Designing a nanobody against ribonuclease VapC

How does a binder grip a surface that mixes grease with charge? This site on ribonuclease VapC, from an Actinomycetes bacterium, is mostly helical, with leucines and a phenylalanine lying among acidic side chains and an arginine. A nanobody must cover the nonpolar parts without stranding the polar ones. Nobody has measured binding here; every structure and effect is a computed prediction.

The target: MTFVDTSALYALLDAGDENHERASAWFSGPARADGATLMTHNYVVVETAALVHRRIGAEGVQALLEDLIPVLDVAFVDEPLHRAAASAFLAGARRGLSLVDWASFELMRYRGILLAFAFDRDFERAGFSTVP

The starting nanobody: EVQLVESGGGLVQAGGSLRLFCAASGFTSNYAMMAWLRQAPGKRREWVALILRQGYAFYADSVKDRFTISRDNAKNTVSLQMNSLKPEDTAIYFCARIEPGNRQLWGQGTQVTVSS

Backbone model:
């Protein structure tokens, strides 16, 4: 099972992104492996939709919500997960981590997910492995 | 019922080009990602190209800049333009539809043989 971060979804949809080619190769190859499961959560979906809308526009948001997201398993952040993420966010000393990042780490930890499709070093700093 | 029928395979010399076609019937109401994958004798299947309904295309490193996937949503067709073919590209090529929930439907395949 692989967690999908905003950085990966954005890289897929923006051909000018420095990670576009690596994201494309992983998504079209290893991500298609038999029995592979890709998952994310609704805070990532909201964050990505806002970013894509601002930087690419409505056509990009259509591709995201109608084409990409449906092939992912989307977990909805419940109240306990939200509170854990909010508590970690407020207690954390690190600058530049968002509430979305903390929700991702808490979800991955709770479900035993070790692998993230991401281009953000913060996943590795949090103790996860990244792909590609 | 959804059916995927591939065509355009054949024998070609190294450095040559081929264009594969995939006709989909019953496809139009539930657009998913469309893809091409290939399997050489004695080897594991390899996904080579993927295309979204909106035309965003993604490629494996092994075929990047040589192959181009495209789709015509009005005709329910997907094609794969293969340029600069190498003997290593010899395989059965399958058209695939990837539905919500990552469910995959494949065609019967078309043989591509690249001779040196």
């Amino acid at each position: 099972m692989t967690f999908v971060d905003t950085s990966a979804l954005y890289a897929l949809l923006d051909a000018g992104d420095e990670n576009h080619e690596r994201a494309s190769a992983w998504f079209s190859g290893p991500a298609r492996a038999d029995g592979a499961t890709l998952m994310t959560h609704n805070y990532v979906v909201v964050e990505t939709a806002a970013l894509v809308h601002r930087r690419i526009g409505a056509e990009g948001v259509q591709a995201l919500l109608e084409d990409l997201i449906p092939v992912l398993d989307v977990a909805f952040v419940d109240e306990p997960l939200h509170r854990a993420a909010a508590s970690a966010f407020l207690a954390g000393a690190r600058r530049g981590l968002s509430l979305v990042d903390w929700a991702s780490f808490e979800l991955m930890r709770y479900r035993g997910i070790l692998l993230a499709f991401a281009f953000d070093r913060d996943f590795e700093r949090a103790g996860f492995s990244t792909v590609p | 019922e959804v059916q995927l029928v591939e065509s355009g395979g054949g024998l070609v010399q190294a450095g040559g080009s081929l264009r594969l076609f995939c006709a989909a019937s019953g496809f139009t109401s539930n657009y998913a990602m469309m893809a091409w994958l290939r399997q050489a004798p004695g080897k594991r299947r390899e996904w080579v190209a993927l295309i979204l309904r909106q035309g965003y295309a993604f490629y494996a490193d092994s075929v990047k800049d040589r192959f181009t996937i495209s789709r015509d949503n009005a005709k329910n067709t997907v094609s794969l333009q293969m340029n600069s073919l190498k003997p290593e590209d010899t395989a059965i090529y399958f058209c695939a539809r990837i539905e919500p929930g990552n469910r995959q439907l494949w065609g019967q395949g078309t043989q591509v043989t690249v001779s040196s």

Numbering is sequential along each chain, with no antibody scheme. At the outset, the binder's CDR1 touches target F27 and V71, its CDR2 stretches from target L12 to D67, and its CDR3 meets target R32 and P70. Each round changes the best design so far and is compared with it.

Round 1. M33->D + P100->F makes the nanobody far less likely to bind, by the model. Binder M33 in CDR1 originally lies against target F27 and V71, and P100 in CDR3 against target P70. The variant finds no reliable placement. Burying a carboxylate in a greasy patch could be costly, but so could replacing a rigid proline.

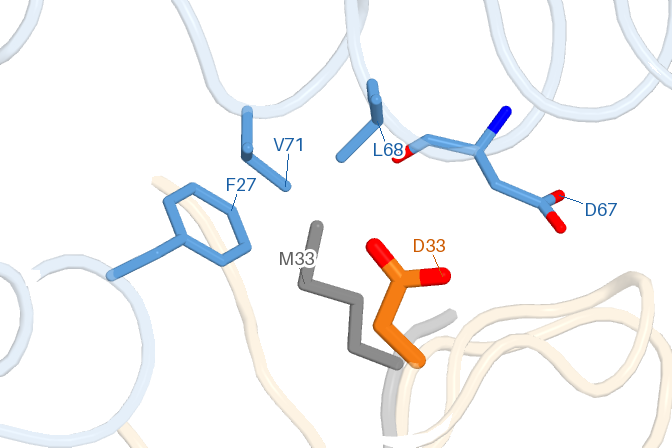
M33->D overlaid on the earlier pose near target F27 and V71, with the old side chain gray, the new one orange and target residues blue. Here and below, any dashes link polar atoms that lie close in one sampled model; the text follows the consensus of the predictions, so the two can differ.

Round 2. With L52->V + F58->V, predicted affinity falls sharply. In CDR2, L52 rests on target D67 and L68, while F58 covers target L12, S24 and F27. Valines probably lack the reach for these surfaces, and the model cannot settle on a complex.

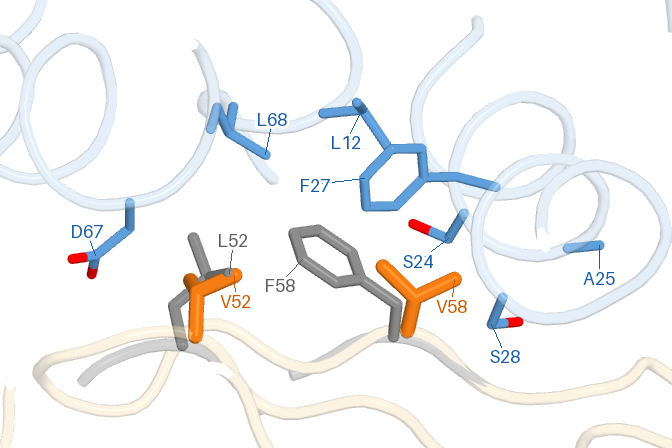
L52->V + F58->V overlaid on the earlier pose, near target L12, F27, D67 and L68.

Round 3. N30->D + E99->D leaves predicted affinity about level. Position 30 in CDR1 makes no lasting contact with either side chain, and position 99 in CDR3 only grazes target V71 before and after. The starting design stays.

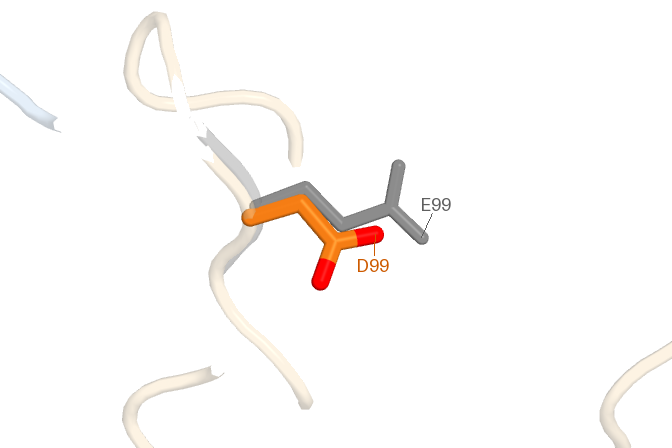
E99->D, with no target residue near enough to draw.

Round 4. I98->H is disfavored by the calculation. The CDR3 isoleucine only brushes target R32 and V71, whereas histidine presses on target F27 and S28 and hydrogen-bonds to R32. But the nanobody shifts, and binder L50 leaves target F27 while binder Q54 loses its backbone bond to target D67. The local gains apparently don't cover the losses.

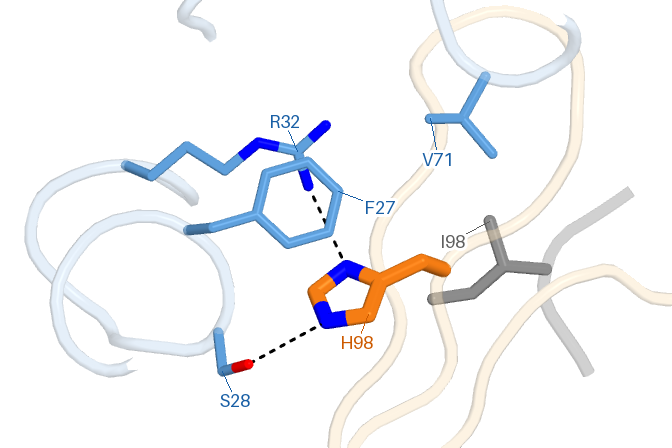
I98->H beside target F27, S28, R32 and V71.

Round 5. R53->K is neutral in the calculation. This CDR2 arginine forms salt bridges with target E66 and D67; lysine keeps only the backbone hydrogen bond to D67. Those bridges seem to add little, perhaps because water competes for the charges. We keep arginine.

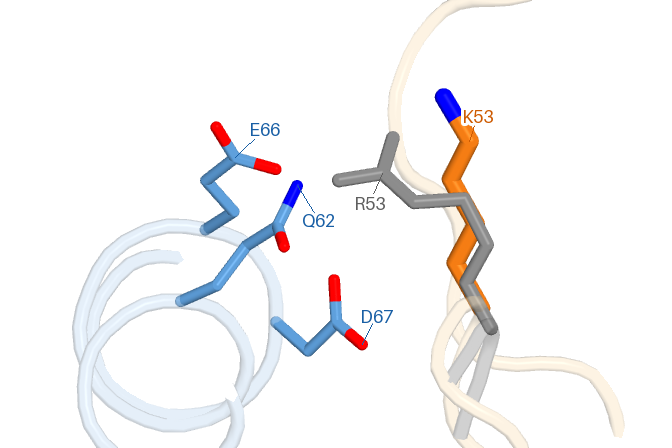
R53->K near target E66 and D67.

Round 6. L52->F + Q54->S gives a better predicted binder. In CDR2, phenylalanine keeps target D67 and trades L68 for L13 and A63. Serine gives up glutamine's contact with target Q62 and A63, but adds a hydrogen bond to D67 alongside the backbone one. A hydroxyl is a natural partner for aspartate, though we can't divide the credit. The pose also moves, taking framework W47 from target R32 to E21 and S24. Both changes carry forward.

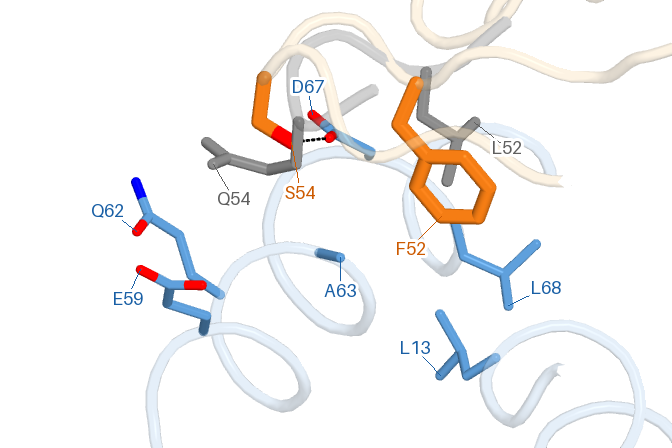
L52->F + Q54->S near target L13, A63, D67 and L68.

Round 7. A32->P + F52->L leaves the nanobody about as likely to bind, by the model. In CDR1, proline reaches target D67, where alanine had no regular partner. Leucine at 52 keeps D67 but lets go of target L13 and A63, and some of the starting pose's contacts return. Gains and losses may cancel, and neither change is kept.

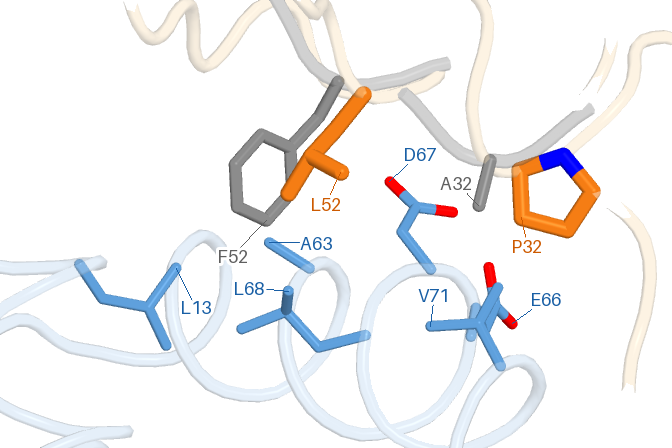
A32->P + F52->L near target L13, A63 and D67.

Round 8. F58->M + R103->Y yields a much poorer predicted binder. F58 by now sits against target L13, A15 and H20, while R103 in CDR3 only skims target R32. No dependable pose emerges. Flexible methionine may be a poor substitute for a flat ring, although the tyrosine could also be responsible.

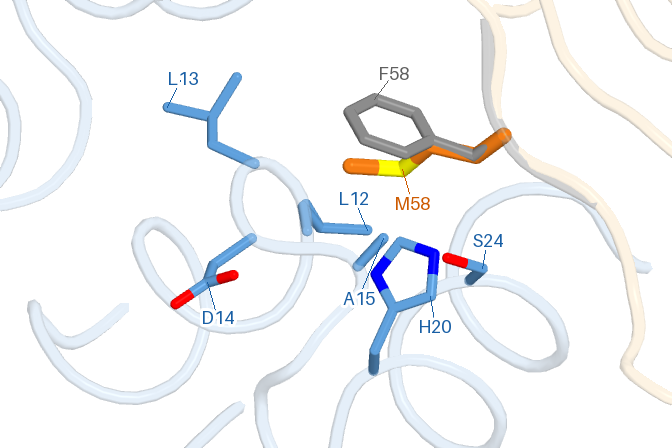
F58->M overlaid on the earlier pose, near target L13, A15 and H20.

Round 9. Q104->M hardly moves predicted affinity. The CDR3 glutamine hydrogen-bonds to the backbone of target S28, and methionine instead lies along target S28 and R32. It looks like an even exchange of polar for nonpolar contact, and glutamine stays.

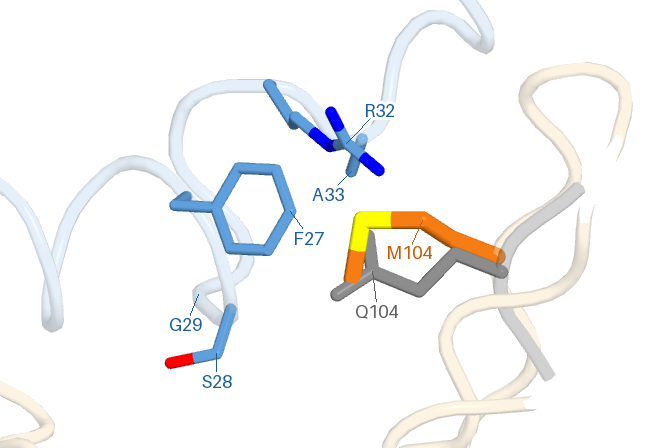
Q104->M beside target S28 and R32.

Round 10. For F52->V + F58->W, predicted affinity is lower. Valine retains target D67 but loses L13 and A63. Tryptophan moves from the phenylalanine's site to target L12, S24 and F27, hydrogen-bonding to the L12 backbone as the nanobody shifts. Both variants with valine at 52 fare badly, which suggests it is too small, but both also alter position 58.

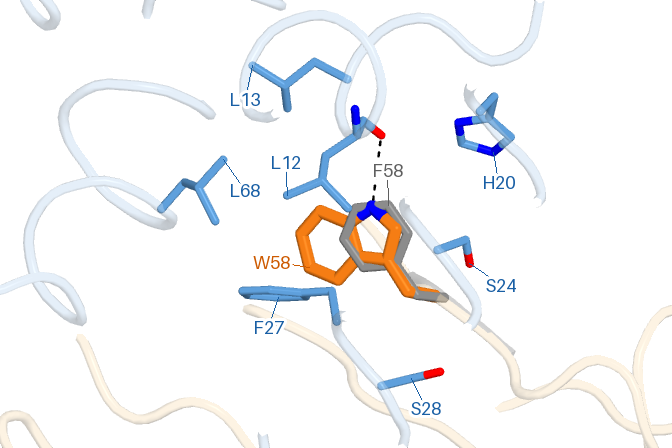
F58->W near target L12, S24 and F27, with the old binder overlaid on the new pose.

Round 11. Y56->F is strongly disfavored by the calculation. This CDR2 tyrosine leans on target A63, and phenylalanine touches both A63 and L13. Elsewhere, binder R45, N102 and W106 lose contact with target P30, T37 and G29, respectively. Only a hydroxyl is removed, so it seems to matter, though the local contacts don't show why.

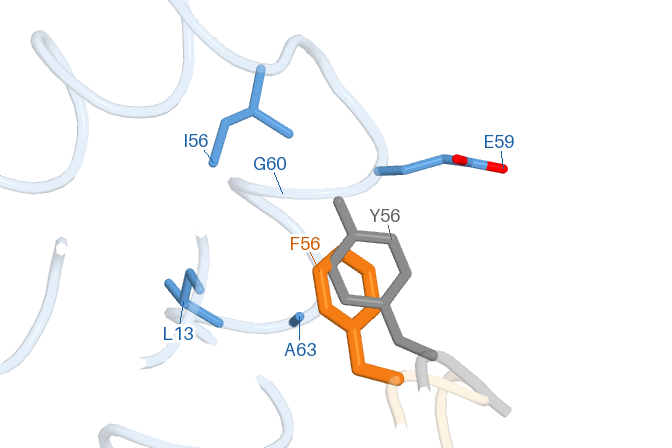
Y56->F near target L13 and A63.

Round 12. With M33->A + Y56->F, predicted affinity falls. Methionine spans target F27, L68 and V71, while alanine holds none of them. The pose shifts, and F56 leaves target A63 and only grazes D67. The drop is smaller than with Y56->F alone, so we cannot blame the alanine.

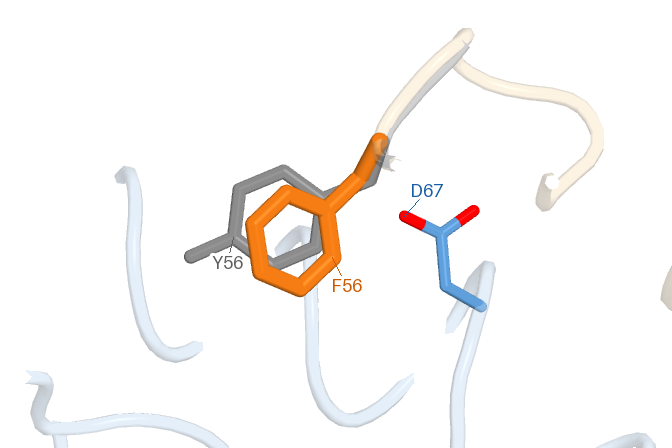
Y56->F near target D67, with the old binder overlaid on the new pose.

Round 13. After S54->D + R103->F, the nanobody is far less likely to bind, by the model. S54 hydrogen-bonds to target D67, and R103 hardly meets target R32; the variant has no trustworthy pose. Aspartate facing aspartate should repel. Still, this is another steep loss involving an aromatic at 103, so either change could be the cause.

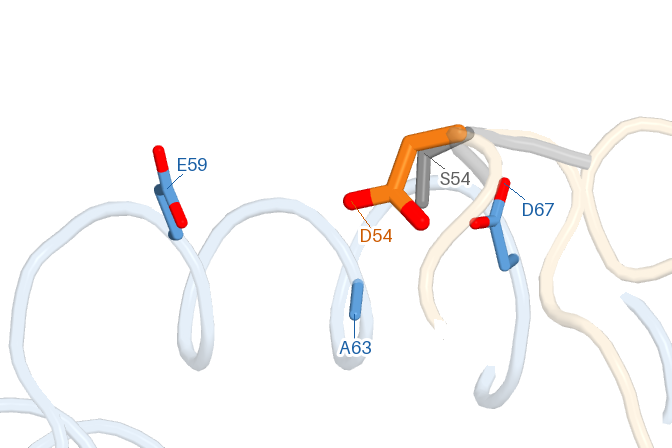
S54->D overlaid on the earlier pose, near target E59, A63 and D67.

Round 14. Y56->D + N102->I sends predicted affinity far lower. Y56 covers target A63, while N102 in CDR3 nestles against target T37 and L38 and hydrogen-bonds to the backbone of L38 and V71. The model cannot place the variant convincingly. Aspartate brings charge toward an acidic helix, and branched isoleucine may crowd the target backbone.

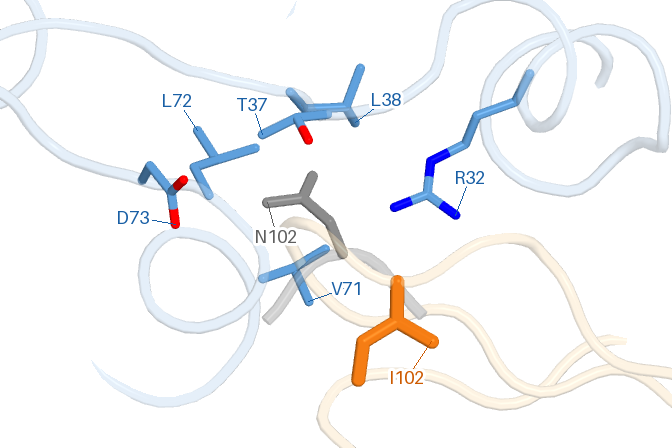
N102->I overlaid on the earlier pose, near target T37, L38 and V71.

Round 15. With A32->L + Q104->M, predicted affinity rises. Leucine reaches target D67, P70 and V71, which alanine never steadily touches. Methionine again swaps its predecessor's hydrogen bond for contact with target S28 and R32, and binder G101 gains a backbone bond to target P70. Since Q104->M alone is neutral, the leucine probably drives the gain by covering nonpolar surface. Both changes join the best design so far.

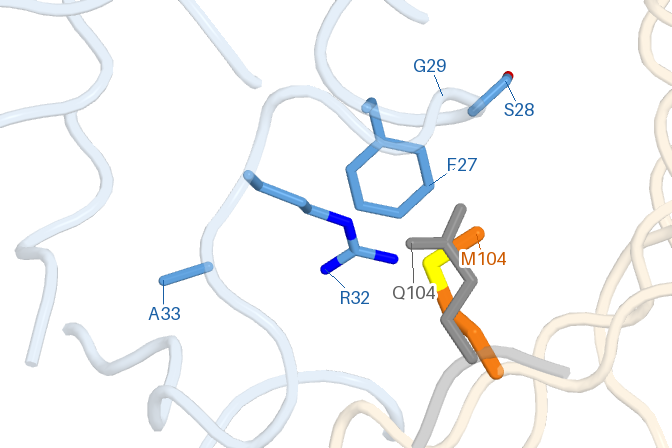
Q104->M beside target S28, R32 and A33.

Round 16. N102->G is favored by the calculation. Asparagine at this point touches target L38 and hydrogen-bonds to target R32 and the backbones of A36 and V71. Glycine keeps the backbone pairing with V71 and bonds to R32 through its own main chain. Having no side chain may let the loop settle more comfortably, and the change is kept.

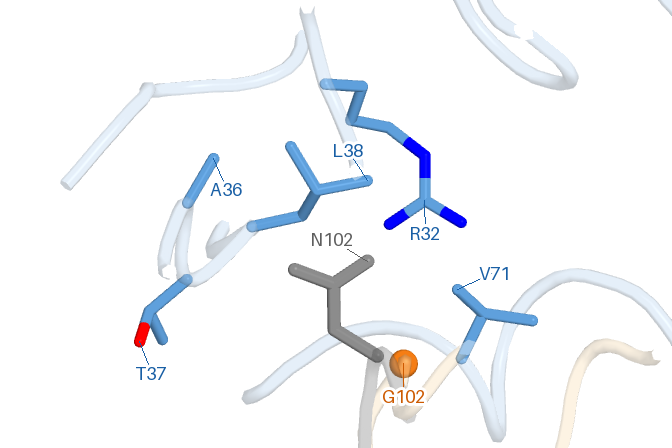
N102->G near target R32, A36, L38 and V71.

The best design overall carries A32->L + L52->F + Q54->S + N102->G + Q104->M. It is a far better predicted binder than the start, and the model is confident of its interface.

The final nanobody: EVQLVESGGGLVQAGGSLRLFCAASGFTSNYLMMAWLRQAPGKRREWVALIFRSGYAFYADSVKDRFTISRDNAKNTVSLQMNSLKPEDTAIYFCARIEPGGRMLWGQGTQVTVSS

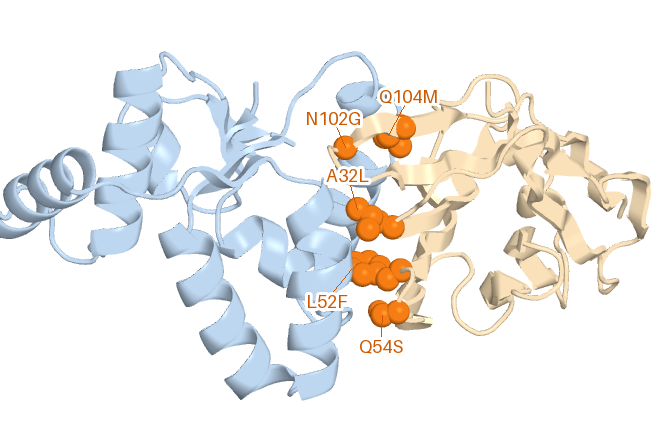
The final complex, with the target pale blue, the binder pale orange and the changed side chains as orange spheres.

So what does this target want? The predictions favor nonpolar cover around target F27, L68, P70 and V71, supplied by binder L32, M33 and I98. In CDR2, they favor F52 and F58 flanking target L13, with a small hydrogen-bond donor at 54 facing target D67. They also favor tyrosine at 56, which in the final model bonds to the backbone of target G60. In CDR3, glycine at 102 is preferred, with backbone bonds to target P70 and V71 from binder positions 101 and 102. Position 53 tolerates lysine, and 104 takes glutamine or methionine.

The clearest changes to avoid are phenylalanine at 56 and histidine at 98. Paired changes also argue, less firmly, against aspartate at 33, 54 or 56, valine at 52, replacing F58, isoleucine at 102 and aromatics at 100 or 103.